Substitutions in a minibinder against a DUF6093 family protein

Our target is a DUF6093 family protein from Micrococcales, possibly a single domain of it.

Here is the target sequence: MSEILDDITEARADAEALMIDTCTVEVLGAPVVDRTTGKSTVPRTVVYPDPAWPDTHRWARGPCKVQAAQSQESTPEAGGHTSTEQRYRIDFPVGSFKARPGMVVTIRTSPADPLQEGTTYKIVAPFGKTLATAQRCYAEQEV

And here is the starting binder: GLSVAEIRRRLPPGELRRLYEEARRRVYRFLRAFGQEDMSEEETEEEIEELFQAMLYRRYRNQ

Predicted starting complex, target first:
């Protein structure tokens, strides 16, 4: 048992070393209607990194790993418009928060792919496994 | 240091296959040890790929 626990702990540390991107994850609340204007807004609550963590917390910068997961080129460009559907996978440290479908991930820094900075993703199908090497989610880029 | 992508390009296909199979064996061991045998095949394959990449990076990032 201790050998398996050491093994998973090592694997989780290795996975975290690969999380060189940083992000913020938010939950969208119920729409709120401004009684004066009639406009509706959707409140957002940060769930990762936890706002209560000190700046010295190991996860205070919101480490994550973002990568293209599966790409489907469905329509050639000749004779019309094209569409490309791109799925992403986003990894977070095990135990950092509980990812759920509908949460919105905003990439803050991405040293290997600066074009990802500022991009937002919606979590579609998280793997909620507590014994995995990382908390892994499928996500789709928001418009 | 070397990225995972650079490491994958440099290693022979046989070595990559051997390390992938090692990652696969470890993941199945974790699933059994922690009672997660009901995980889908797709989820399991994702875990295997991630452990494989972590093993590559850790072993070869400084080579």
């Amino acid at each position: 048992m201790s050998e398996i626990l050491d093994d998973i702990t090592e694997a989780r540390a290795d996975a975290e070393a690969l999380m060189i991107d940083t992000c913020t994850v938010e939950v969208l609340g119920a729409p709120v209607v401004d009684r004066t204007t009639g406009k509706s807004t959707v409140p957002r609550t940060v769930v990762y990194p936890d706002p209560a963590w000190p700046d010295t917390h190991r996860w205070a910068r919101g480490p994550c790993k973002v990568q293209a997961a599966q790409s489907q080129e469905s329509t050639p460009e000749a004779g019309g418009h094209t569409s490309t559907e791109q799925r992403y996978r986003i990894d977070f440290p095990v135990g950092s928060f509980k990812a759920r479908p509908g949460m919105v991930v905003t990439i803050r820094t991405s040293p290997a792919d600066p074009l990802q900075e500022g991009t937002t993703y919606k979590i579609v199908a998280p793997f909620g496994k507590t014994l995995a090497t990382a908390q892994r989610c499928y996500a789709e880029q928001e418009v | 240091g070397l990225s995972v992508a650079e490491i994958r390009r440099r290693l022979p296909p046989g070595e990559l296959r051997r390390l992938y199979e090692e990652a696969r064996r470890r993941v199945y061991r974790f699933l059994r040890a922690f009672g997660q045998e009901d995980m889908s095949e797709e989820e399991t394959e994702e875990e295997i790929e991630e452990l494989f990449q972590a093993m590559l990076y850790r072993r070869y990032r400084n080579q």

Every structure and every verdict on binding is a prediction from a model, and none is a measurement.

The Q36E/M39E/E50D mutant is predicted to keep about the same affinity, so the starting binder stays as our reference. In the binder's loop, E36 and E39 rest against target L131 and K129, respectively, where the old residues only grazed the surface. On helix 3, D50 keeps the salt bridge to target R89 and exchanges K65 for R136, still close to the like-charged D91. The shorter acid seems able to use this basic patch too.

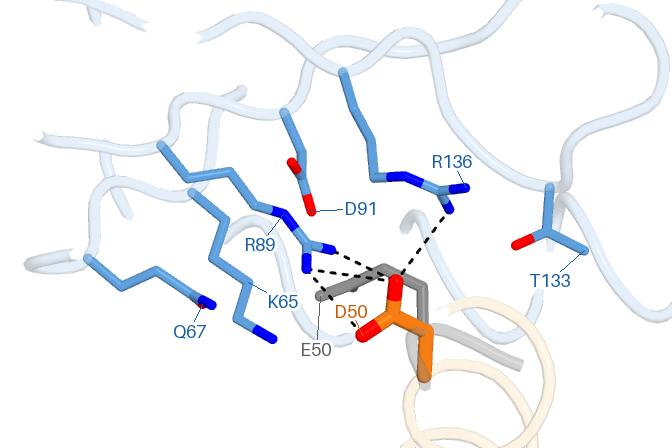
E50D among target K65, R89, D91 and R136, with the old side chain in gray, the new one in orange and target residues in blue. Only one of the repeated predictions is pictured each time, with dashes for its possible hydrogen bonds; the discussion ignores those that don't recur across predictions.

Once D38I is introduced, the predicted interaction weakens, and we keep the reference. Binder D38 is a loop residue with no lasting hold on the target, and the mutant cannot be placed with confidence, so the contacts offer no explanation.

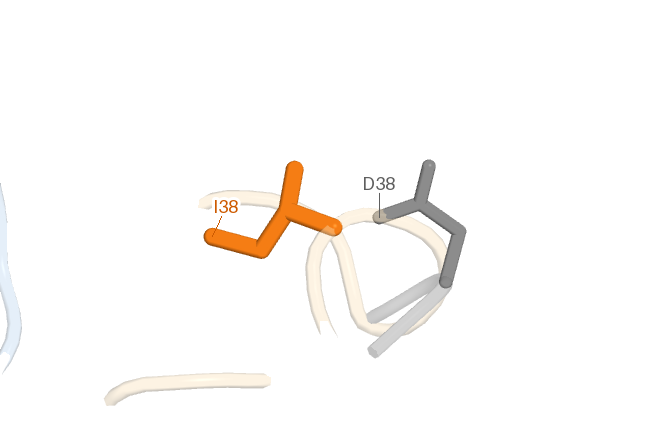
D38I, with the mutant laid onto the earlier pose and no target residue near enough to draw.

F30L/D38I/L51D makes for a far better binder in the model, and becomes the reference. On helix 2, L30 keeps the phenylalanine's contacts with target D7 and I8, gives up I4 and reaches L131. Binder I38 just brushes target K129. On helix 3, D51 abandons the leucine's contact with target A11 and sits near D14, hardly an inviting neighbor for an acid. Elsewhere, binder R26 trades its salt bridge to target D7 for packing against D7 and A11. We cannot credit any one substitution, but notice that D38I, unfavorable alone, is accommodated in this company.

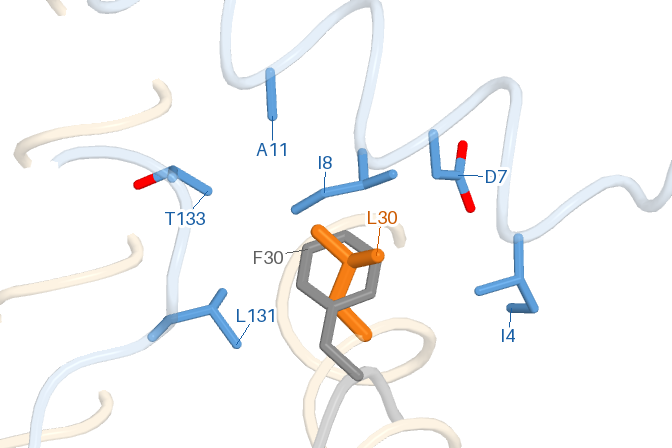
F30L beside target I4, D7, I8, A11 and L131.

Against the reference, E50S is predicted to leave us with a poorer binder, and we set it aside. Binder E50 forms salt bridges with target K65 and R89, whereas the short, neutral serine only skims R136. Binder E46 picks up R89, but apparently that does not make up for the missing acid.

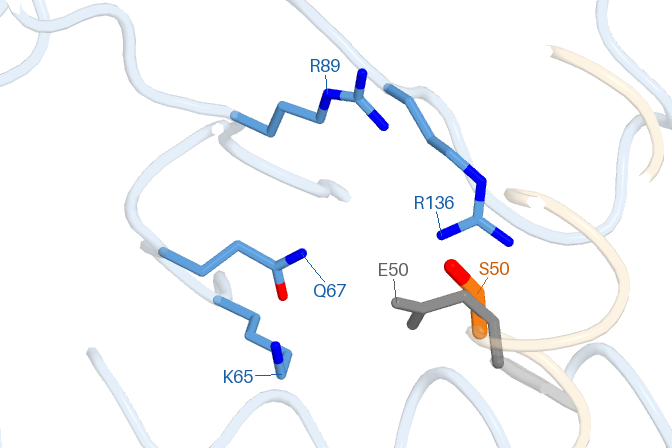
E50S facing target K65, Q67, R89 and R136.

Relative to the reference, E43L/E47D/R61K also lowers the predicted affinity and is dropped. On helix 3, E43 lies against target K129, while E47 touches L131 and pairs with R136. Neither replacement keeps a regular contact, and binder position 61 merely grazes target A17 either way. The losses at 43 and 47 are the likelier cause, with aspartate perhaps too short to reach its partner.

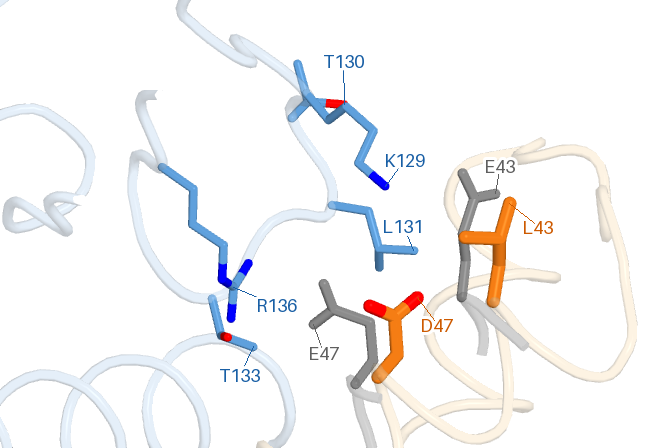
E47D and E43L near target K129, T130, L131 and R136.

Now, when it comes to E50W, modeled binding gets worse, and the reference stands. The tryptophan spreads across target L18, K65, D91 and R136, but cannot form the glutamate's salt bridges. Binder E46 again takes up target R89. With both a small and a large neutral residue falling short, charge seems to matter more here than surface covered.

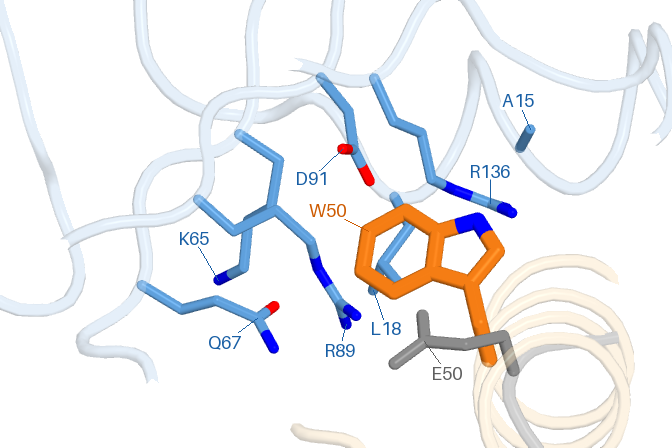
E50W among target L18, K65, R89, D91 and R136.

The G1Q/T44V mutant gains predicted affinity and becomes the reference. Neither the binder's first residue nor position 44, on helix 3, touches the target consistently before or after. An effect on the binder's own fold is possible, but the contacts do not explain the gain.

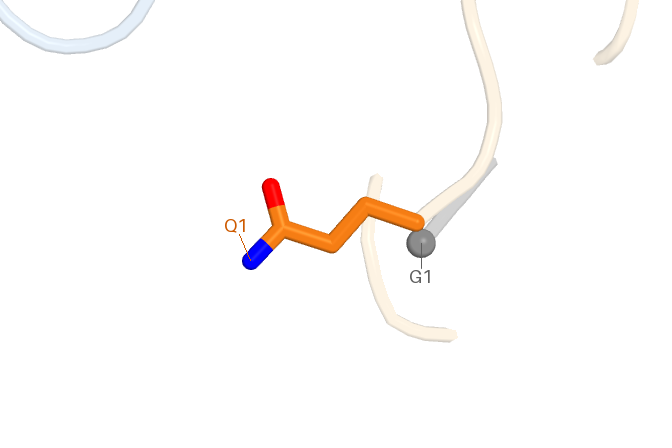
G1Q, with no target residue close enough to show.

With R58Q introduced, the computed interaction weakens sharply, so we keep the arginine. From helix 3, R58 forms salt bridges with target E10 and D14 and lies along A13, D14 and A17. Glutamine retains only a contact with D14. Arginine probably suits this spot twice over, its charged tip meeting the acids and its long stem covering the alanines.

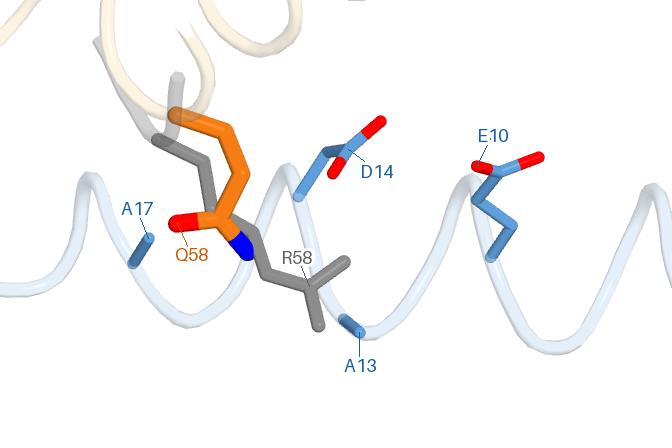
R58Q opposite target E10, A13, D14 and A17.

Against the target, L30F/M39E makes for a far worse predicted binder, and is not kept. Binder F30 retains the leucine's contacts with target D7, I8 and L131 and adds A11 and T133. In the loop, E39 loses the methionine's contact with target K129. This mutant alone cannot tell us how to divide the blame.

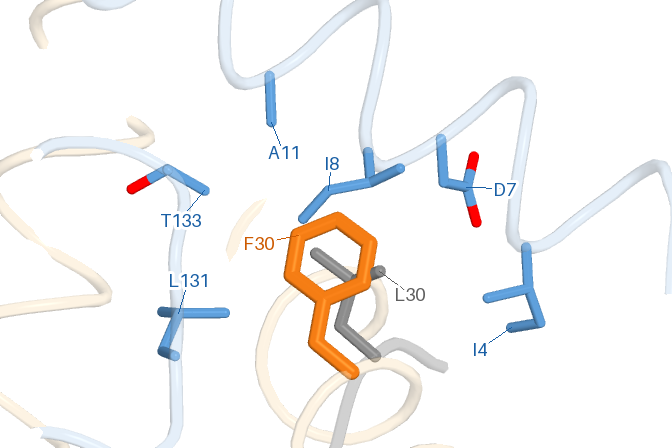
L30F against target D7, I8, A11, L131 and T133.

R26E/R29Q/E50Q is predicted to leave the binder far poorer than the reference, and we discard it. In the reference, binder R26 pairs with target D14, R29 with E3 and D7, and E50 with R89. The mutant has no trustworthy pose, so its contacts are unknown. Still, removing these charge pairs and aiming a glutamate at an acidic helix is a plausible cause.

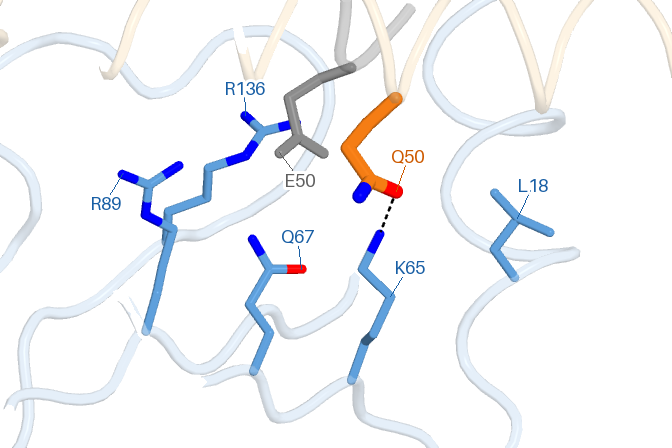
E50Q near target L18, K65, R89 and R136.

L30F by itself makes the binder poorer in the model, so leucine stays. The ring touches target I4, D7, I8, A11 and T133, but this time loses L131. Touching more residues is evidently no guarantee of a better fit. Since phenylalanine also fares badly when it keeps L131, my inference is that leucine's smaller, more flexible shape fits better between the target's helix and loop.

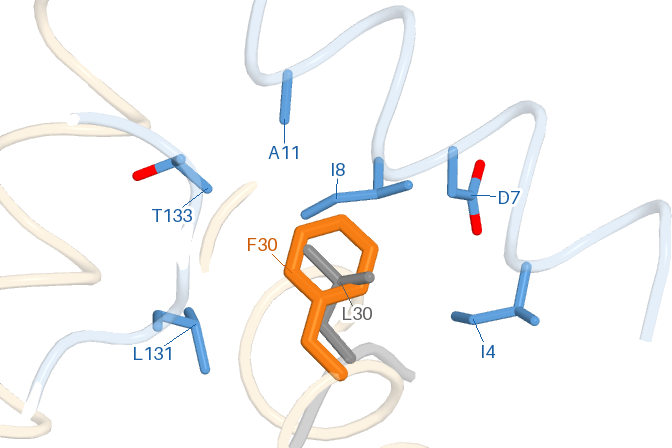
L30F surrounded by target I4, D7, I8, A11, L131 and T133.

As for M39E alone, predicted binding gets better, and this is our new reference. The glutamate gives up the methionine's contact with target K129 and finds no stable partner, while binder F34 gains a contact with target I8. The benefit may be indirect, since no new salt bridge accounts for it. Recall the large loss when M39E accompanies L30F: these effects do not simply add.

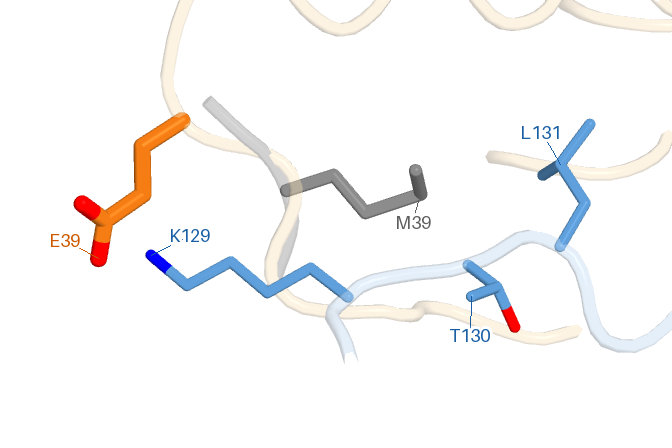
M39E near target K129, T130 and L131.

The M55R mutant gains affinity in the prediction, and we carry it forward. On helix 3, both methionine and arginine only brush target D14. A positive charge near that acid could help, but no salt bridge appears, so the contacts leave the reason open.

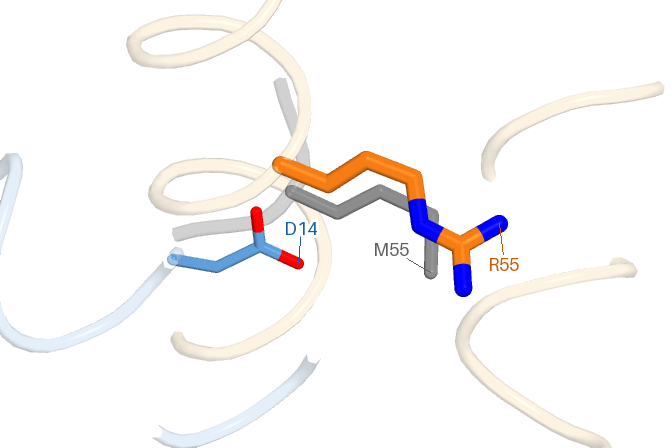
M55R next to target D14.

Once Q36A is introduced, the predicted interaction becomes far weaker, and we retain the glutamine. Binder Q36 rests against target T130, and their backbones share a hydrogen bond. Alanine keeps only a glancing touch. Nearby, binder E37 loses its contact with target G128 and its backbone hydrogen bond to K129, and binder F34 lets go of A132. Alanine has the same backbone groups, so the glutamine side chain may help hold the loop where those bonds can form.

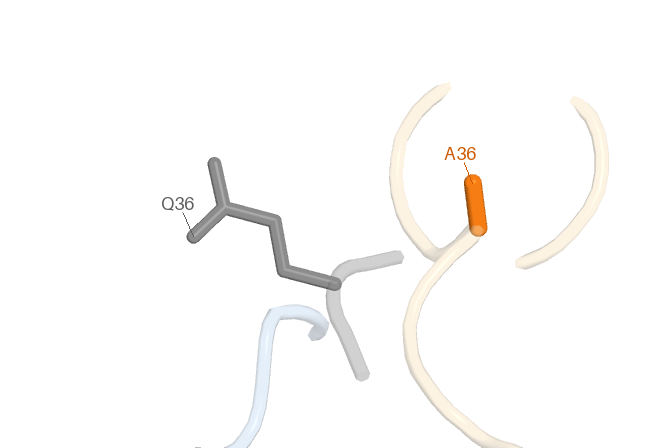
Q36A, with the earlier binder laid onto the new pose and no target residue within drawing range.

E43D/E49Y/Y57L makes for a far worse binder in the model, and is set aside. In the reference, binder E43 pairs with target K129, E49 has no regular partner, and Y57 covers target A17, L18 and I20. The mutant's placement is too uncertain to interpret. A shorter acid and the loss of a broad ring over a hydrophobic patch could each contribute.

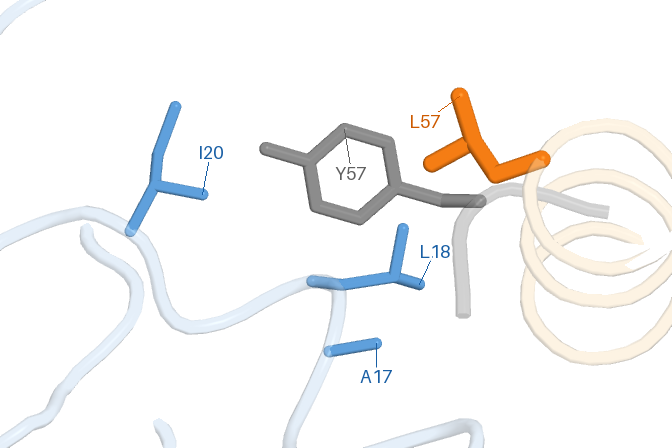
Y57L beside target A17, L18 and I20.

Against the reference, Q36E/I38D is predicted to give a far poorer binder, and is dropped too. Binder E36 loses the backbone hydrogen bond to target T130. I38, which by now nestles against target K129, T130 and L131, becomes an aspartate that holds none of them. Binder V27 and F34 also lose hydrophobic contacts. The loop's grip appears to loosen, though we cannot separate the substitutions, and both acids have been tolerated in earlier backgrounds.

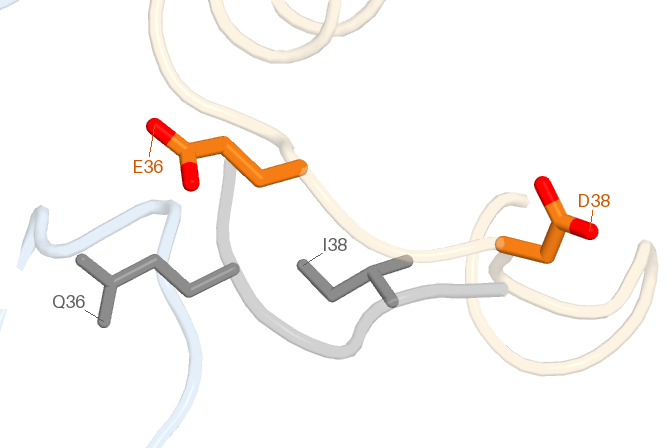
Q36E and I38D, with the earlier binder laid onto the new pose and no target residue near enough to show.

Relative to the reference, L30K makes the binder far poorer by prediction, so we again keep leucine. Binder L30 sits against target D7, I8 and L131, and the lysine mutant yields no reliable pose. Despite the nearby aspartate, putting a charge between the hydrophobic I8 and L131 is probably costly.

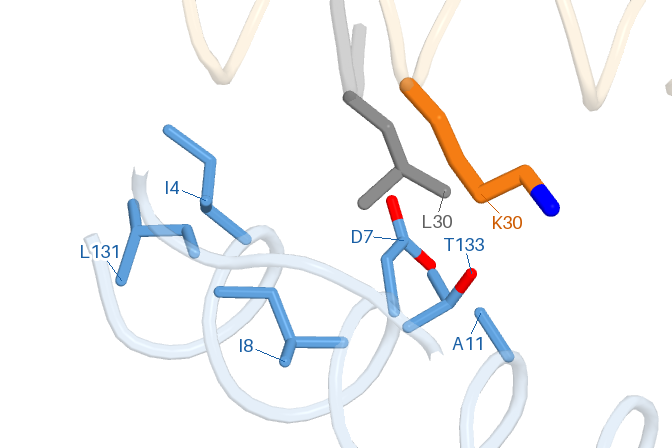
L30K amid target I4, D7, I8, A11 and L131.

When it comes to A33Q/R58E, computed binding gets far worse, and the reference holds. Binder A33 lies against target I4, where glutamine adds polar bulk, and E58 replaces the partner of target E10 and D14 with a like charge. The model cannot settle on a pose. Repulsion would fit what we see with R58Q, but A33Q may contribute as well.

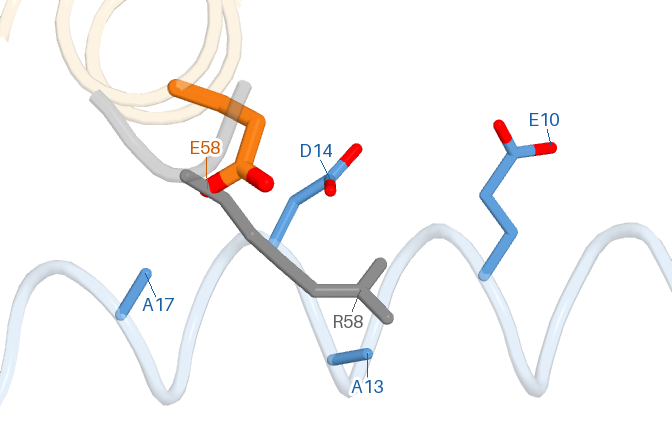
R58E facing target E10, A13, D14 and A17.

The best design overall is therefore the reference reached with M55R. It carries G1Q/F30L/D38I/M39E/T44V/L51D/M55R, has a confidently modeled interface, and is predicted to bind far better than the starting binder.

Here is its sequence: QLSVAEIRRRLPPGELRRLYEEARRRVYRLLRAFGQEIESEEEVEEEIEEDFQARLYRRYRNQ

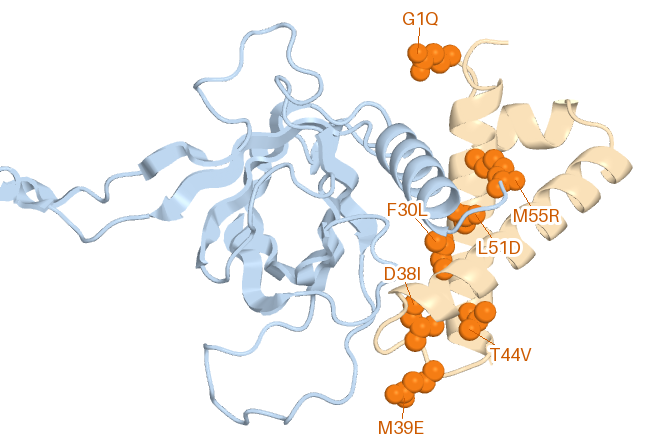
The whole final complex, with the target in pale blue, the binder in pale orange and the side chains that differ from the start as orange spheres.

So what does this target want? The predictions favor positive charge along its acidic helix, with binder R58 meeting target E10 and D14, and, on less direct evidence, binder R26 and R29 meeting D14 and D7. Across from target R89, R136 and K129, they favor acids at binder positions 50, 47 and 43, all glutamates in the best design. Position 50 is the best tested of these.

They also favor well-fitted hydrophobic side chains. Leucine at binder position 30 bridges target I8 and L131, with binder V27, L31, A33 and F34 filling in around target I4, I8, L131 and A132. Further along, binder A54 and Y57 cover the patch around target L18. The binder's loop should lie along target G128 to L131, with glutamine at 36, backbone hydrogen bonds from 36 and 37, and, in this background, isoleucine at 38. Glutamate at 39 and arginine at 55 are favored for reasons the contacts leave unclear.

The predictions argue against removing the charge at binder position 58 or 50, putting a ring or a lysine at 30, and trimming 36 to alanine. And they favor judging each substitution in the binder that will carry it, because the same change can fare very differently in different company.